Mutants of a nanobody designed against a bacterial ester cyclase

The target was a bacterial ester cyclase, modelled with this sequence: MMETMTENKAVVRRFNEEVIAEGNLESFKELMDEQFINRSAPEGMDNGPAGMIYFFNEILRPAMPDIHVTIHQQVAEGDLVTTRKTISGTQTGALLGIPATGRAVNIDVIDIVRVKDGKYFEHWGITSLPEVLSQLQN

The starting nanobody, numbered sequentially along its chain, was: QVQLQESGGGLVQAGGSLRLSCTTSGFTSSIVILSWFRQAPGEEREFVGRIIIEDGSKRYADSVKGRFTISRDNAKNTFYLQMNSLKTEDTAVYYCAASDIELRNQYWGQGTQVTVSS

Predicted structure:
């Protein structure tokens, strides 16, 4: 039980480091359940694995190729892992219609991942992305 | 105040090597990412590589992988870009940069010119 929660935290840590920051598609295939659902996906966006990897690989990382994820805290209960993190980088590419600014991007995130058999199965999240986009336009 | 200054640029023949230095001062513990970028005339700034201060992990753009290496010398407050097997398309102004996660700031050096002749 404690060992399972520790293992689930490691799955989420690997996803943030290997998939989000590094774009490792082998790790994505290893850590993602085919039936995964992002319950916080924006309306109109694919809420499965394809939507999540599209956002990181086609939208976010191209806009800030120096991307890094700093995990501040993780708490686990049952099959759920809650993570407080900051996704950081330098905006040197276009981001959601905003031309490159050369400014720091720091997106604060609190998310919850349900881990099933060592894989992402379900996700909820709240981010500061809207505030960051507003600041980049000003 | 946080300051970065590049040095070591110059003219070099294709196939040659060059080492750029970025001397830093005024860094706080909230500086997380040290990066190299470059910009050719008429182009946008292009990512070259970065090192994460906490764990030393490195990432490079595909165009420079295997040829360029980032390193740090903490005693001299300096990080480096070793450029080997240089190509004419590597000609650019090279910038070092630092990212502060708490102050939410990006700091840039003034740039150093690298020119690779055929």

All structures and effects on binding described here were predicted by computer rather than measured.

The first mutant was R59L, in the nanobody's CDR2. R59 formed a salt bridge with target E22 and hydrogen bonds to the target backbone at A21, P65 and I67. Predicted affinity fell, and the mutant could not be placed reliably on the target. A leucine side chain has neither a charge nor a hydrogen bond donor, so it probably left those polar groups without a partner.

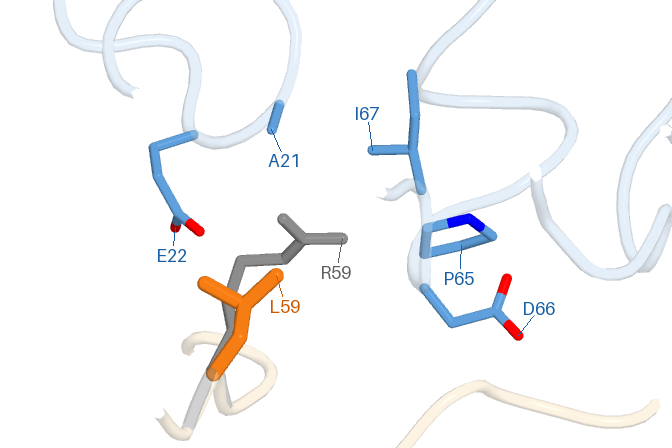
R59L is laid onto the parent's pose, with the old side chain in gray, the new one in orange, and target A21, E22, P65, D66 and I67 in blue. Only one of the repeated predictions is pictured each time, with dashes for its possible hydrogen bonds; only those that persist from model to model count as bonds in the text.

R50K changed another CDR2 arginine, which paired with target E22, lay against D66 and hydrogen-bonded to the backbone of I67. This mutant ranked lower than the parent sequence, and its binding geometry was uncertain. Lysine keeps the positive charge, which suggested that arginine's reach and its flat, donor-rich guanidinium group mattered too.

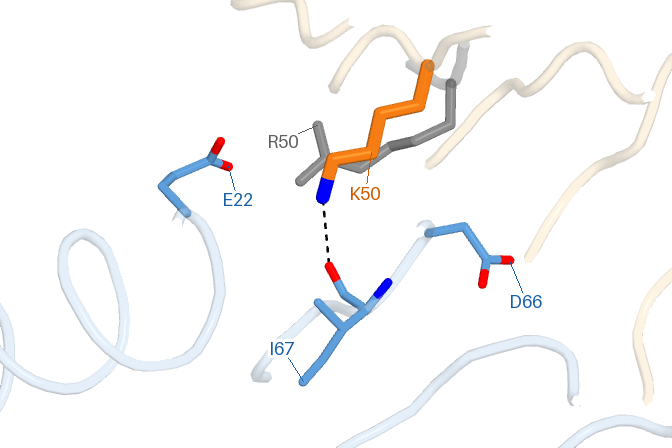
R50K is shown with target E22, D66 and I67.

In CDR3, I101T/R104Y replaced an isoleucine that rested on target T70 and T86, and an arginine that formed a salt bridge with target D108 while touching N106 and bonding to its backbone. The pair was predicted to be deleterious. No dependable pose emerged. Either the smaller nonpolar surface or the missing charge could have been responsible.

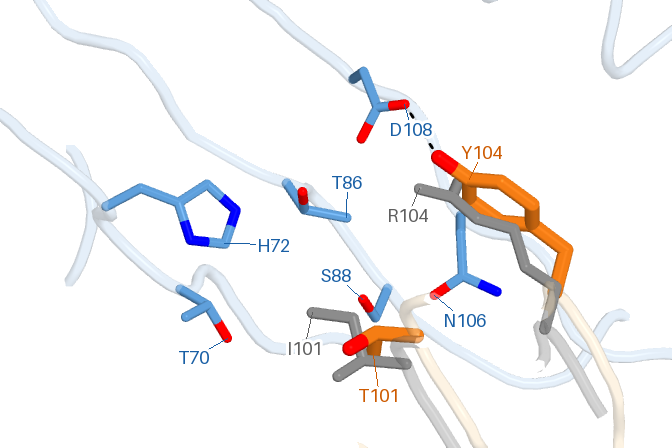
I101T/R104Y is shown with target T70, H72, T86, S88, N106 and D108.

I101T/N105W combined the same mutation beside target T70 and T86 with a change to nanobody N105, which only grazed target A104. Predicted binding was reduced, and the complex was too uncertain to read. The recurrence of I101T cast suspicion on the threonine, but it was never tested alone, and the bulky tryptophan may have carried its own cost.

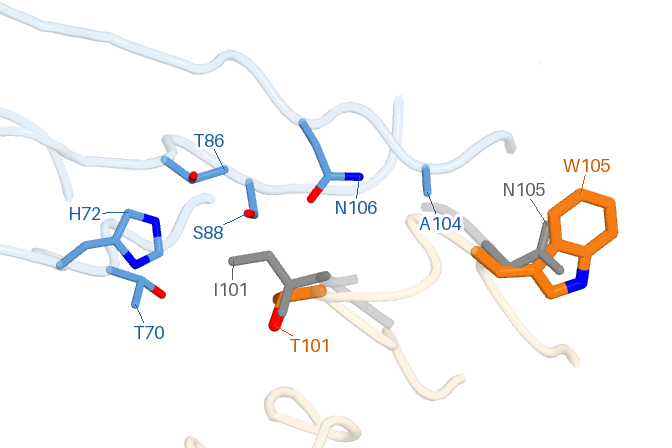
I101T/N105W appears near target T70, T86, A104 and N106.

S35A removed a hydroxyl in CDR1 that hydrogen-bonded to target D66. It came out behind in the prediction, with no trustworthy placement on the target. Because alanine is otherwise so like serine, the likeliest explanation was that the aspartate needed this small polar partner.

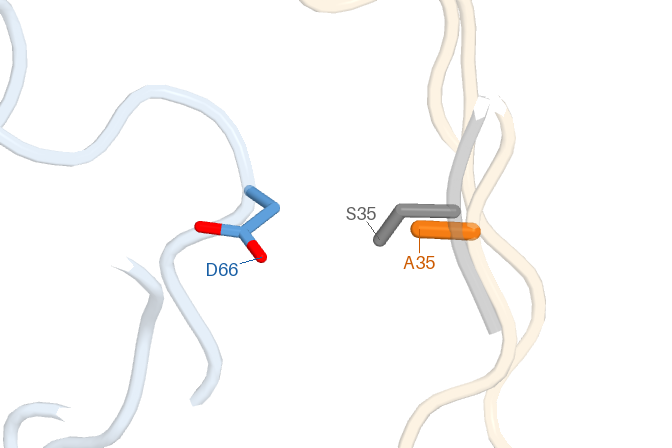
S35A is shown beside target D66.

Next came I33W/Q106R. Nanobody I33 sat against target H68 and S88, while Q106 hydrogen-bonded to target T90 and lay along T90, R103 and A104. Predicted affinity dropped, and the new contacts could not be assigned with confidence. Tryptophan may have crowded its site, or arginine may have been repelled by target R103, but the two effects were not separated.

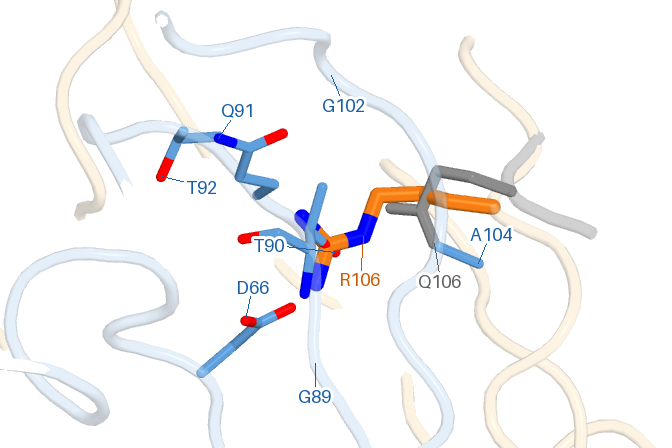
Q106R is laid onto the parent's pose, among target residues including T90, T92, G102 and A104.

N105E, still made on the starting sequence, put a glutamate in place of the asparagine that brushed target A104. Predicted affinity rose, and this mutant became the parent sequence. The glutamate made the same glancing contact, so the contacts did not explain the gain, although a longer-range effect of the negative charge was possible.

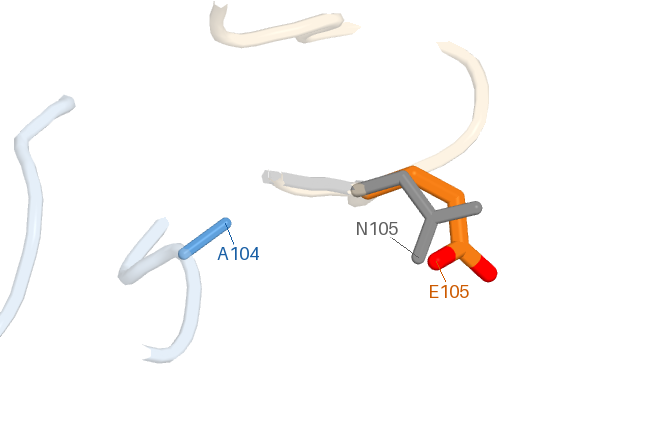
N105E is shown next to target A104.

K58T altered a CDR2 lysine that had no consistent contact with the target. The mutation was predicted to be beneficial and joined N105E in the parent sequence. Threonine found no steady partner either, so any explanation had to be indirect. It favors extended backbone conformations and might have steadied the stretch carrying the nanobody's R59.

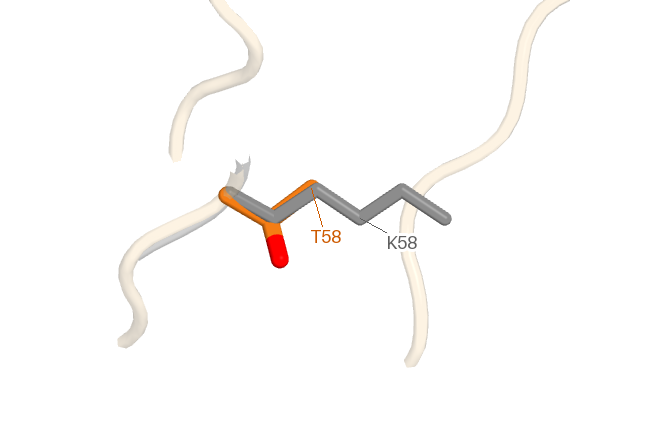
K58T is shown with no target residue near enough to be drawn.

R104T shortened the arginine that paired with target D108, touched N106 and bonded to its backbone. The mutant ranked lower than the parent sequence. T104 made a backbone-to-backbone hydrogen bond with target A104, nanobody D100 and L103 gained backbone hydrogen bonds to target N106, and nanobody F37 settled against target D66. These new contacts apparently did not make up for what the arginine had supplied.

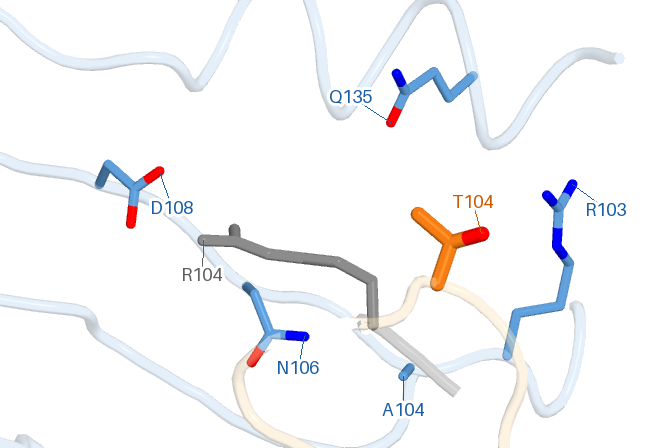
R104T is shown with target R103, A104, N106, D108 and Q135.

R59F put an aromatic ring in place of the arginine that engaged target E22 and the backbone of A21, P65 and I67. Predicted affinity fell sharply, and no reliable pose was found. As with leucine, hydrophobic bulk seemed a poor substitute at a site offering a carboxylate and backbone carbonyls.

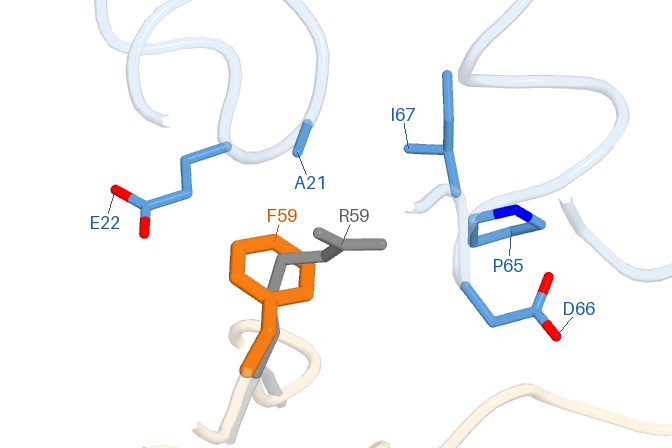
R59F appears with target A21, E22, P65, D66 and I67.

R50N/I101N replaced both the arginine that contacted target E22, D66 and I67 and the isoleucine lying on target T70 and T86. This mutant came out far behind in the prediction, and its position on the target was unresolved. Asparagine at 50 could not form a salt bridge, and at 101 it offered less nonpolar surface, so either mutation or both may have contributed.

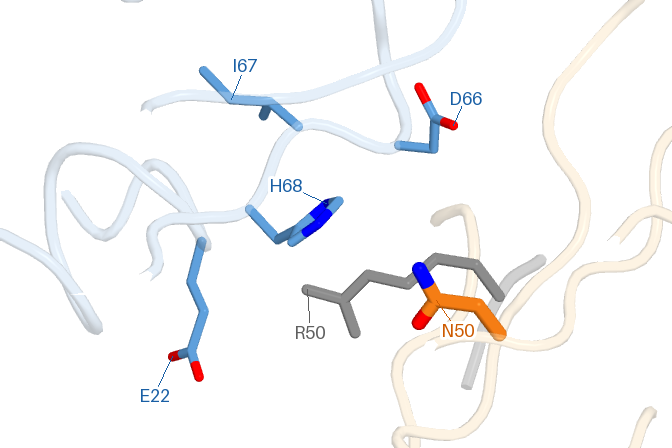
R50N is shown with target E22, D66, I67 and H68.

R59K exchanged one basic residue for another at the position that bonded to target E22 and the backbone of A21, P65 and I67. Predicted binding was greatly reduced. Lysine still reached A21 and P65, but lost I67 and E22 and put its charge near the positive R61 of the target. Nanobody R50 also lost its salt bridge to E22. The network evidently depended on arginine's shape as well as its charge.

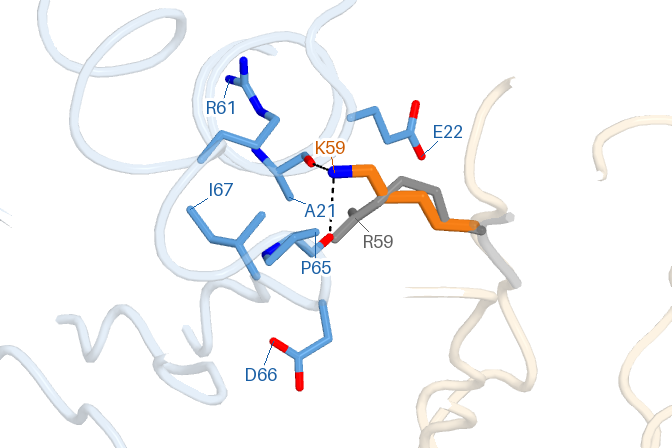
R59K is shown among target A21, E22, R61, P65, D66 and I67.

S99N/R104N introduced two asparagines into CDR3. S99 had only skimmed target D66 and T90, whereas R104 engaged target N106 and D108. Predicted affinity rose substantially, and both mutations entered the parent sequence. N99 hydrogen-bonded to target N106 and the backbone of G89, while N104 bonded to target N106 and Q135. Amides can both donate and accept hydrogen bonds, and this network plausibly outweighed the lost salt bridge. Neither mutation was tested alone, so the credit belonged to the pair.

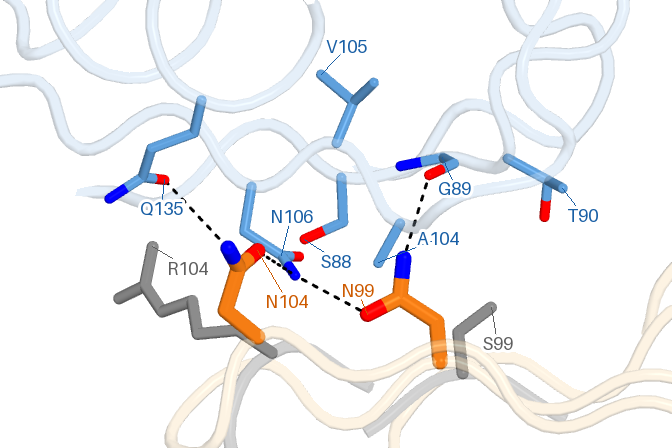
S99N/R104N is shown with target residues including G89, T90, N106 and Q135.

R50Y placed a tyrosine where arginine paired with target E22, leaned on D66 and bonded to the backbone of I67. It was predicted to be strongly deleterious. Tyrosine kept the D66 and I67 contacts and also touched target H68, but the salt bridge was gone. Elsewhere, nanobody I33 lost contact with target S88, S35 lost its bond to target D66, and R59 lost its salt bridge to target E22. The rigid, neutral ring probably disturbed the fit of its neighbors.

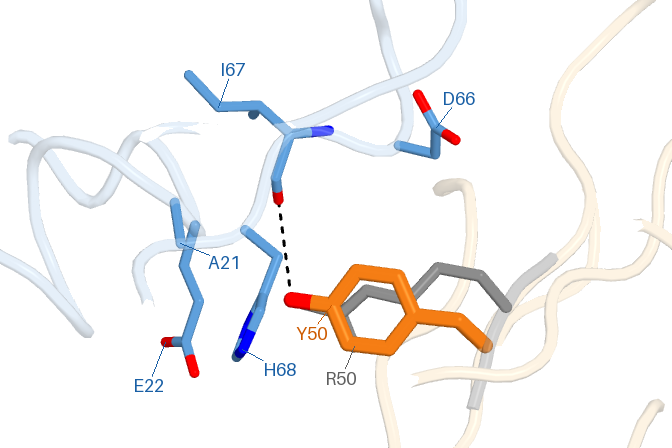
R50Y appears with target A21, E22, D66, I67 and H68.

I101L/Q106A changed an isoleucine that by now rested on target N106, and the glutamine that bonded to target T90 and lay along T90, R103 and A104. Predicted binding was essentially unchanged, and the parent sequence was retained. Leucine lay against target T70 and T86, while alanine kept R103 and A104 but gave up T90. Nanobody F37 also lost target T90, and W108 gained contact with target T92. Both mutations may have been tolerated, or a gain may have offset a loss.

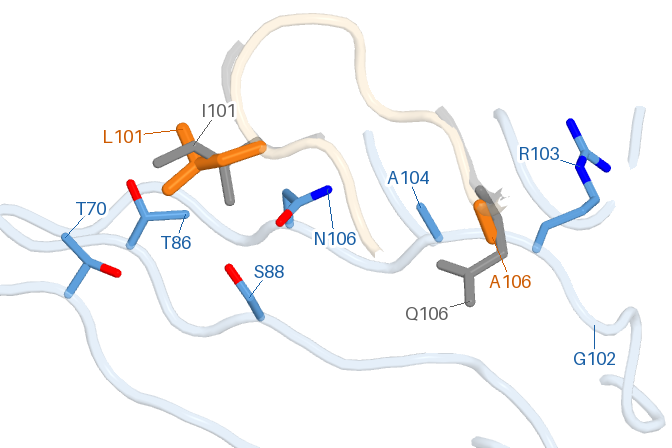
I101L/Q106A is shown with target residues including T70, T86, R103, A104 and N106.

S35K substituted lysine for the serine that hydrogen-bonded to target D66. The mutant ranked far lower than the parent sequence and gave no convincing pose. Although lysine can pair with aspartate, it was probably too long for a space that serine fitted. Taken with S35A, this suggested a need for both small size and a hydrogen bond donor.

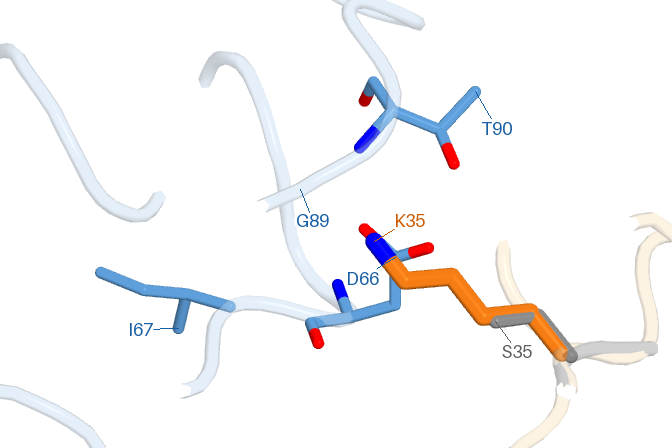
S35K is laid onto the parent's pose, beside target D66, I67, G89 and T90.

The best design overall was K58T/S99N/R104N/N105E, which ranked far higher than the starting nanobody and had a confidently predicted interface. Its sequence was: QVQLQESGGGLVQAGGSLRLSCTTSGFTSSIVILSWFRQAPGEEREFVGRIIIEDGSTRYADSVKGRFTISRDNAKNTFYLQMNSLKTEDTAVYYCAANDIELNEQYWGQGTQVTVSS

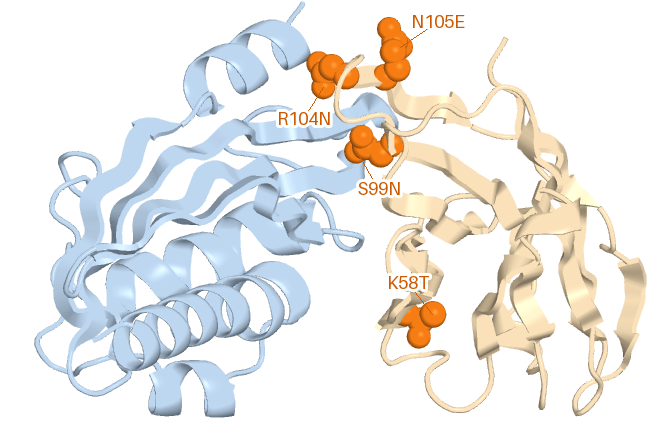
The final complex is shown with the target in pale blue, the nanobody in pale orange, and the side chains of K58T/S99N/R104N/N105E as orange spheres.

So what did this target want from a binder? The predictions favored arginines at nanobody positions 50 and 59, both pairing with target E22 and donating hydrogen bonds to nearby backbone, along with a small serine at 35 for target D66. Around this polar center, nanobody I33 and I52 covered target H68, F47 lay on target P65 and D66, and F37 and W108 met target T90, although none of these hydrophobic residues was varied alone.

In CDR3, the predictions favored asparagines together at 99 and 104, bonding to target G89, N106 and Q135. An aliphatic residue appeared to suit 101, and the nanobody's Q106 could give way to alanine, at least alongside I101L. Glutamate at 105 and threonine at 58 each improved predicted binding for reasons the contacts did not reveal. The predictions argued against replacing either CDR2 arginine, even with lysine, against removing the hydroxyl or adding a long side chain at 35, and against threonine at 104. Polar residues at 101, large aromatics at 33, 104 or 105, and arginine at 106 were also disfavored, though that evidence came only from double mutants.